# Refining a minibinder against a Bacteroidota pyrophosphokinase

The target is 2-amino-4-hydroxy-6-hydroxymethyldihydropteridine pyrophosphokinase, a folate biosynthesis enzyme, from an unclassified member of the Bacteroidota.

Target sequence: MAEVYLLLGSNMGDRQRFLKEAARLLQEQAGRILERSSIYETEPWGFTSKDIFLNQVLLAETSLNPYELLKVIKAIETKLGRIGKNQRYIPRCIDIDILFYNDEVYFSDDLVIPHPRLHDRMFTLVPLNEIAPDYLHPILKKTIRELVNLCTDKLMVKKYLKNTATK

Starting sequence of the 89-residue binder: SYKEILEEGYAKFFLLMIDLLFKEENGMGTEEEFQKAKKEILSKMMDFFESVGEGRLYNLAKAARDKKKVEMRDLQNVFNELYRLILSQ

Predicted complex (target, then binder):
């Protein structure tokens, strides 16, 4: 069994419902969810709620290898990205990213783990820091807490709902 | 320690490679610029491997750099071999 950190994101429709449905499908098809961060929202320059992402980090346990896990993730994204019968250029309702797979490194055309941008994005680091502040980045050799302190992303990230893990 | 020195170089190359990958995927340059950038990263890898006495990895990076057309996979191969060296420490 491998421990994986996953970043979920939604920026359209019922964003909380999409996060909840993605987590449910991940638990059915990828493995047991061990922990969940709060749901976070990035505060924009000037207010516009339609384009604002909600993000949540999950810790899951899986028997899938990283490539199998990626296939499951892409299938879930596709399933949830389809809204109604009109399938022309439907915007993505859900993004699911692999942040870490144990302390392993994969760097190929198909898969990059650790996620290549996690260390410079506060919308990733903040929820990850909530549940894994002392986790060591296997390449950069810095904890998530340290990466938060070093990050130059100036966008503010705040908790969206206190009771986001009602399951 | 020797392992820590390898890890510092590995982290530096990781950051250089992901920056280039992002620019290439988003069309933020010309093919000539991407070729130059790939060869520059491989040259930095060669300098690093020389400095730490890793002749095999130096030769691998040089062989990749000397190709007529360098692809991201060529950099990935050298990067992954450095990872394997680190794991063996």

The site on the target includes a strand bearing Phe107 and Ser108, loops bearing Val105, Asp109, Pro116 and Ile139 to Lys141, and the helical residue His119. The binder meets it with helices 1 and 4, and forms salt bridges from its Glu7 to the target's Lys141 and from its Arg73 to the target's Asp109.

No binder here was made or tested; all structures and binding effects are computed. Each candidate carries one replacement in the binder and is compared with the best design so far.

## 1. Gln76 to Leu

The binder's Gln76, on helix 4, rests against the target's Phe107 and Ser108. Engineered into the starting design, Leu is predicted to loosen binding.

Leu still touches Phe107 but not Ser108. Its branched side chain may fit this spot poorly, giving up a contact and gaining nothing in exchange. Gln76 stays.

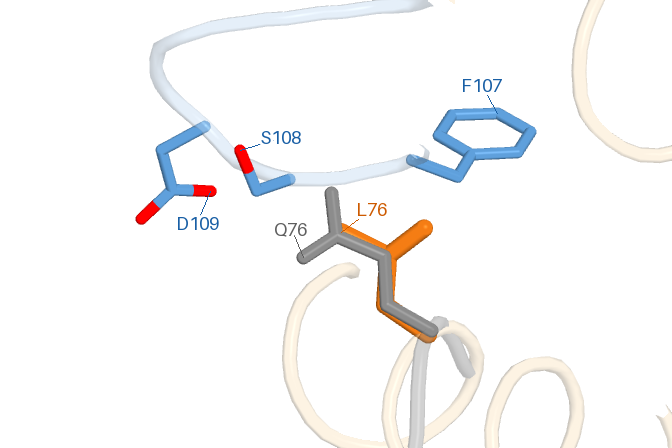
Gln76 to Leu beside Phe107, Ser108 and Asp109, with the old side chain in gray, the new one in orange and target residues in blue. Here and below, any dashes link polar atoms that lie close in one sampled model; the text goes by what most predictions agree on, which may be fewer bonds.

## 2. Leu21 to Met

Leu21, on helix 1, only grazes the target's Phe107. Consider Met in its place: the prediction is that it helps binding.

Met packs against the Phe107 ring, probably because its longer, more flexible chain spans a gap that Leu leaves open. Met21 is carried forward.

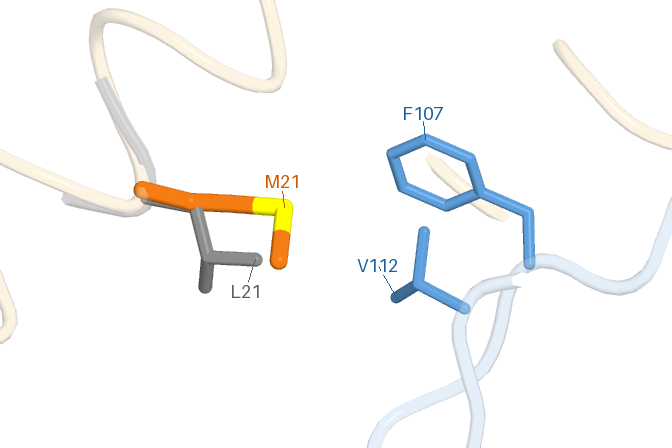
Leu21 to Met, with the target's Phe107 and Val112.

## 3. Gln76 to Lys

In the updated design, Gln76 touches the target's Phe107 and Ser108 and hydrogen-bonds to Asp109. The candidate carrying Lys roughly matches the best design so far in predicted binding.

Lys keeps the Phe107 contact and forms a salt bridge with Asp109, but leaves Ser108. The binder's Tyr83 also loses its hydrogen bond to the backbone of the target's Val105. Gains and losses may cancel, and Gln76 remains.

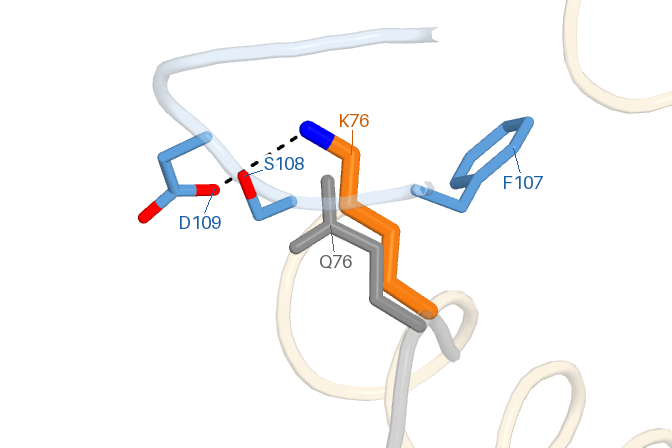
Gln76 to Lys, with the target's Phe107, Ser108 and Asp109.

## 4. Ile18 to Val

Ile18, on helix 1, lies against the target's Phe107 and Pro116. Applied to the best design so far, Val is expected to favor binding.

Val touches the same two residues, while the hydrogen bond from the binder's Tyr83 to the target's Val105 disappears. These contacts do not explain the gain, although a side chain one carbon smaller might relieve crowding. Val18 is adopted.

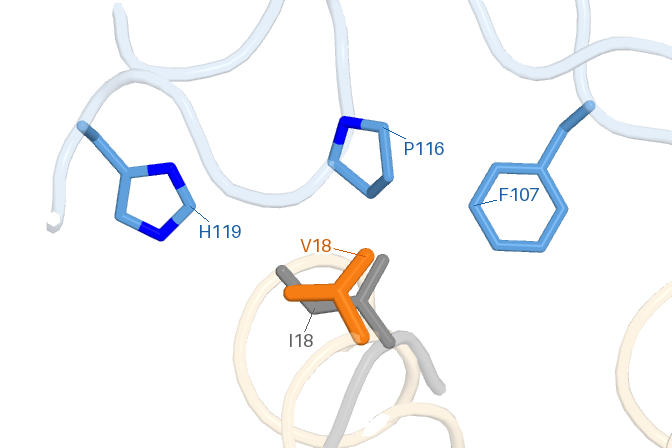
Ile18 to Val, with the target's Phe107, Pro116 and His119.

## 5. Phe22 to Tyr

Phe22, also on helix 1, leans on the target's Arg117. After replacement with Tyr, the modelled binder holds on about as tightly as before.

Either ring can lie against the arginine, and the added hydroxyl finds no evident partner. Phe22 is retained.

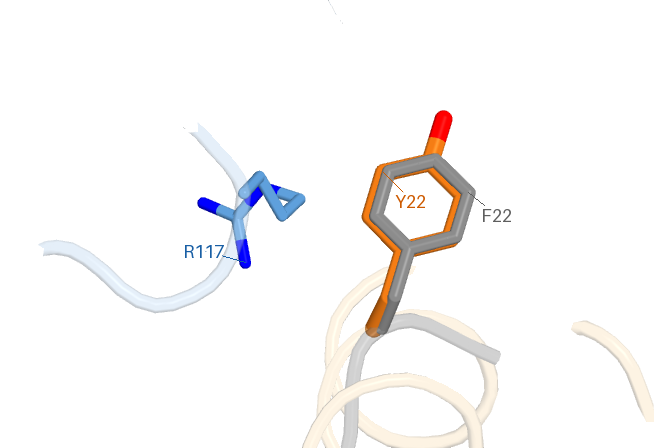
Phe22 to Tyr, with the target's Arg117.

## 6. Tyr10 to Leu

Tyr10, on helix 1, contacts the target's Ile139. For the Leu candidate, the computed verdict is beneficial.

Leu preserves that contact, though the binder's Gln76 loses its hydrogen bond to the target's Asp109. A compact aliphatic side chain may suit Ile139 better than a large ring with a polar tip, but the contacts alone do not establish why. Leu10 joins the design.

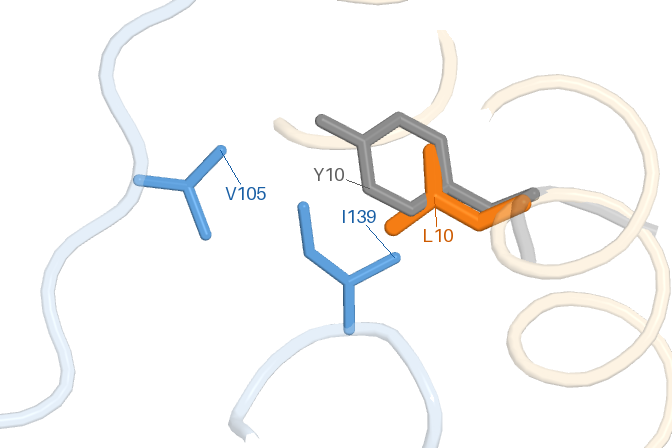
Tyr10 to Leu, with the target's Val105 and Ile139.

## 7. Gln76 to Lys, with Val18 and Leu10 present

Gln76 now touches the target's Phe107 and Ser108 without a hydrogen bond. Introduced into this background, Lys is predicted to preserve binding at about the same level.

It keeps both contacts, adding a hydrogen bond to the Ser108 backbone and a salt bridge with Asp109. Polar groups must shed water to pair up, a cost that may offset these additions. Gln76 stays.

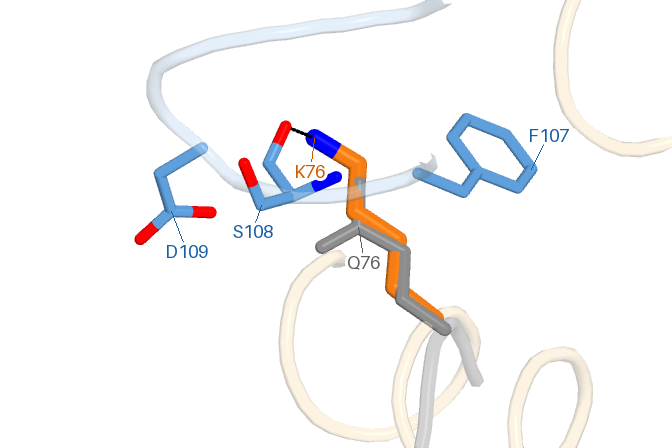
Gln76 to Lys in the updated binder, with the target's Phe107, Ser108 and Asp109.

## 8. Phe14 to Gln

Phe14, on helix 1, sits against the target's Ile139 and Leu140. Take Gln in its place: it is predicted to hurt binding severely.

The complex cannot be modelled with confidence, so the new contacts are unknown. A smaller, polar side chain presumably cannot replace the broad ring on this hydrophobic patch. Phe14 is kept.

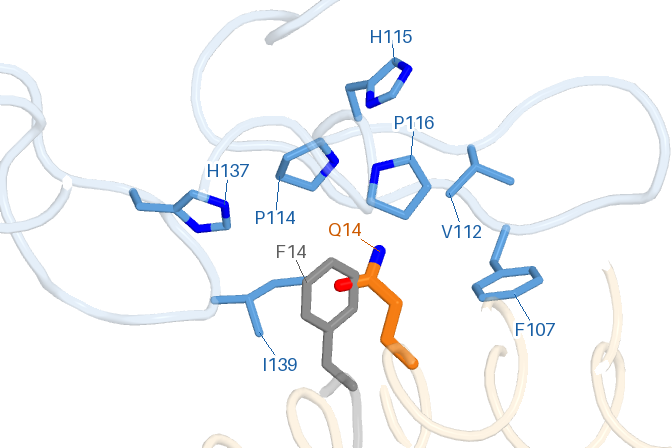
Phe14 to Gln, with the target's Phe107, Val112, Pro114, His115, Pro116, His137 and Ile139.

## 9. Met17 to Ile

Met17, on helix 1, is another neighbor of the target's Phe107. The candidate carrying Ile is about level with the best design so far in predicted binding.

Ile also meets Phe107, and the binder's Phe79 gains a contact with the target's Ile139. Either hydrophobic side chain seems adequate here. Met17 remains.

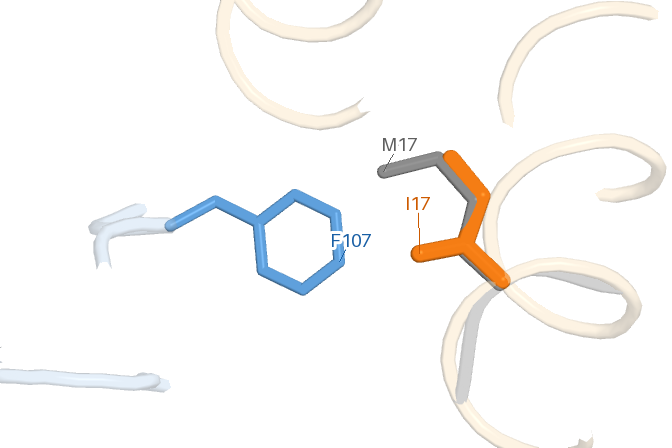
Met17 to Ile, with the target's Phe107.

## 10. Leu60 to Phe

Leu60, on helix 3, has no persistent contact with the target. Applied here, Phe is computed to be essentially neutral for binding.

The larger ring also stays clear of the target, which probably explains the indifference. Leu60 is retained.

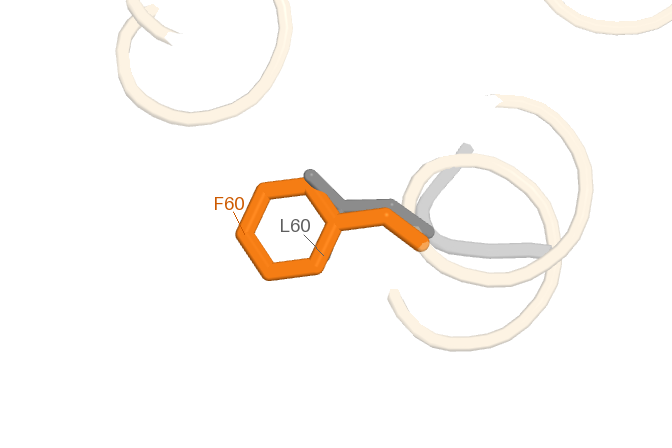
Leu60 to Phe, with no target residue near enough to draw.

## 11. Lys39 to Arg

Lys39, on helix 2, likewise lies outside the interface. With Arg, the binder is expected to grip about as firmly as the best design so far.

Arg conserves the positive charge and finds no lasting partner on the target. Lys39 stays.

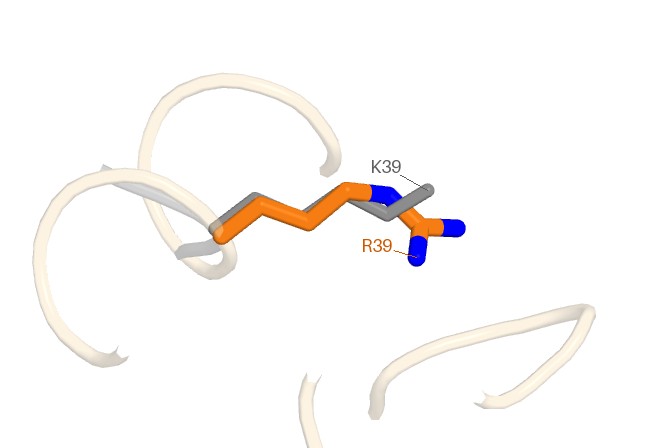
Lys39 to Arg, with no target residue close by.

## 12. Phe22 to Tyr, with Leu10 present

Phe22 still rests on the target's Arg117. For Tyr in this background, the predicted effect is inconsequential.

The Arg117 contact persists, again suggesting that the hydroxyl adds little to what the ring supplies. Phe22 remains.

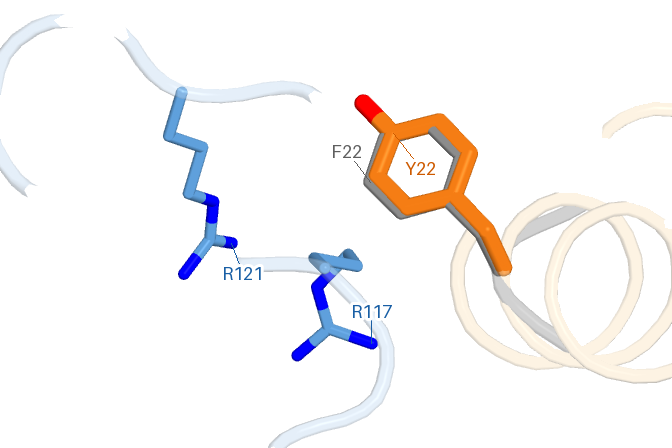
Phe22 to Tyr, with the target's Arg117 and Arg121.

## 13. Phe14 to Ile

The binder's Phe14 covers the target's Ile139 and Leu140. Engineered into the best design so far, Ile is predicted to loosen binding greatly.

Ile touches Ile139 and Phe107 but loses Leu140. Since both polar Gln and nonpolar Ile fare so poorly, hydrophobicity alone appears insufficient; the ring's size and flat shape probably matter. Phe14 is kept.

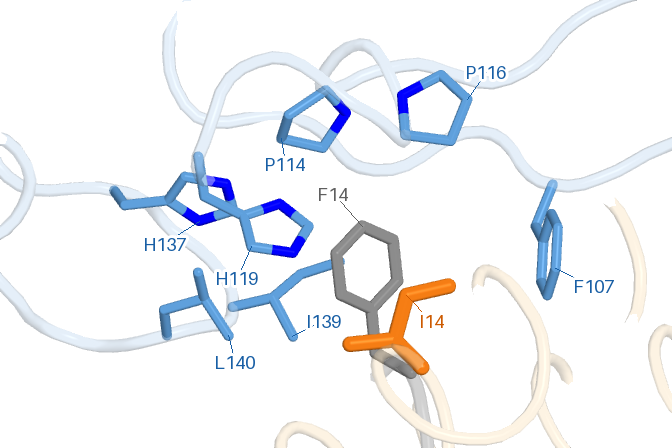
Phe14 to Ile, with the target's Phe107, Pro114, Pro116, His119, His137, Ile139 and Leu140.

## 14. Asn59 to Glu

Asn59, on helix 3, makes no steady contact with the target. Consider Glu here: it is predicted to help binding.

Glu makes none either, so the contacts offer no explanation. Glu generally favors helices more than Asn does and might steady the binder's fold, or its charge might act at a distance. Glu59 is carried forward.

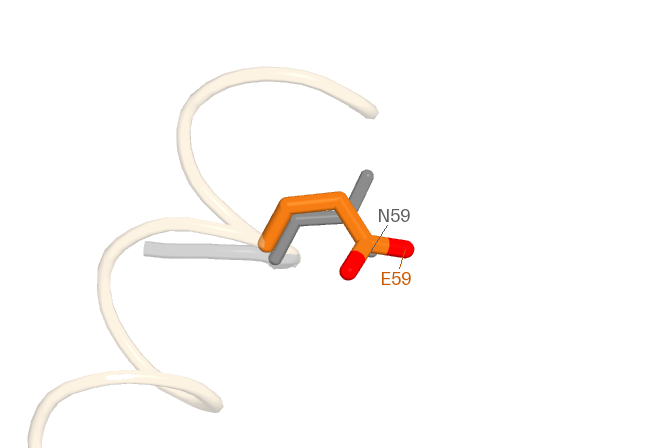
Asn59 to Glu, with no target residue near enough to draw.

## 15. Asn80 to Leu

Asn80, on helix 4, hydrogen-bonds to the backbone of the target's Phe107. The candidate carrying Leu approximately equals the best design so far in computed binding.

Leu trades the hydrogen bond for nonpolar contact with Phe107. Meanwhile, the target's Ile139 gains contact with the binder's Phe79 and loses it with Ala11. The exchanges appear to balance, and Asn80 stays.

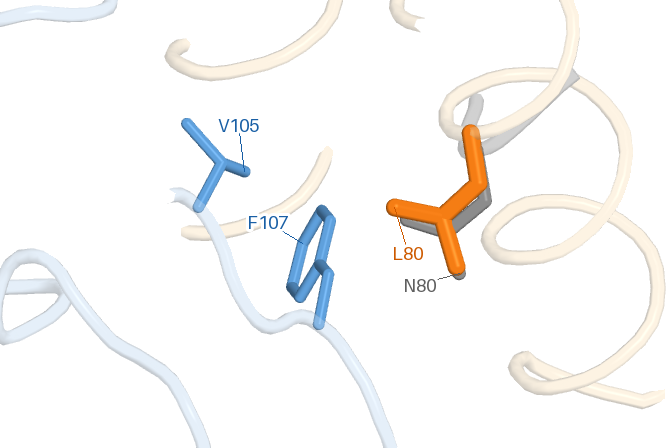
Asn80 to Leu, with the target's Val105 and Phe107.

## 16. Gln76 to Met

Gln76 contacts the target's Phe107 and Ser108 and now hydrogen-bonds to the Asp109 backbone. Applied to this design, Met leaves predicted binding about the same.

Met gives up the hydrogen bond but keeps both other contacts. Gln, Lys and Met all have long, flexible chains that branch late or not at all, so shape may count for more than polarity here and explain their advantage over Leu. Gln76 remains.

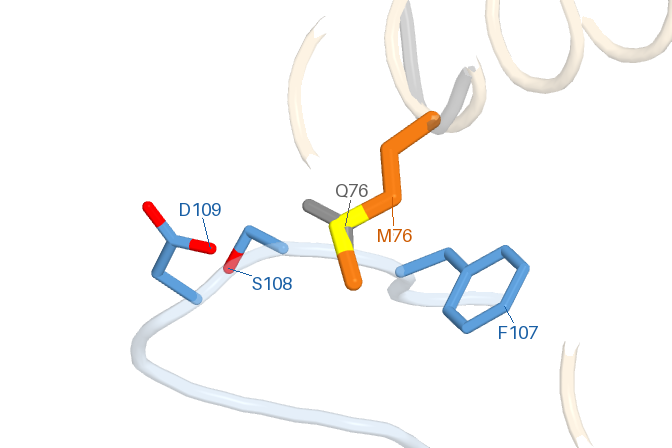
Gln76 to Met, with the target's Phe107, Ser108 and Asp109.

## What this target wants from a binder

The best design is candidate 14, which combines Leu21 to Met, Ile18 to Val, Tyr10 to Leu and Asn59 to Glu. Its interface is modelled with confidence, and its predicted binding is far better than that of the starting design.

Final sequence: SYKEILEEGLAKFFLLMVDLMFKEENGMGTEEEFQKAKKEILSKMMDFFESVGEGRLYELAKAARDKKKVEMRDLQNVFNELYRLILSQ

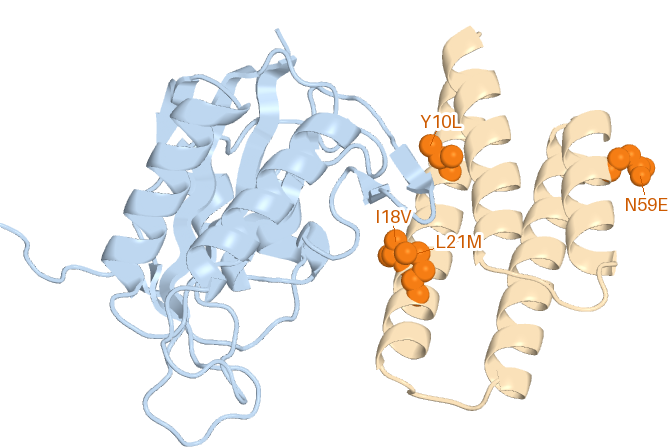
The final complex, with the target in pale blue, the binder in pale orange and side chains that differ from the start as orange spheres.

The predictions favor well-fitted hydrophobic side chains on two target patches. At Ile139 and Leu140, the binder's Phe14 is the most sensitive position tested, accompanied by Ala11, Leu15 and Leu10, which is preferred to Tyr. At Phe107 and Pro116, they favor the reach of Met21 and the compactness of Val18, with Met or Ile at position 17 and support from Phe79.

Around these patches, the models allow more choice: Phe or Tyr at binder position 22, Gln, Lys or Met at 76, and Asn or Leu at 80. The salt bridges from the binder's Glu7 and Arg73 are present in the final design, but neither residue was varied. Nor was its Asp19, which lies near the like charge of the target's Asp120. Away from the interface, Glu59 is favored for uncertain reasons.

The predictions argue against exchanging the Phe14 ring for a smaller side chain, whether polar or nonpolar, and against Leu at position 76. They also caution against assuming that an extra hydrogen bond or salt bridge will strengthen binding.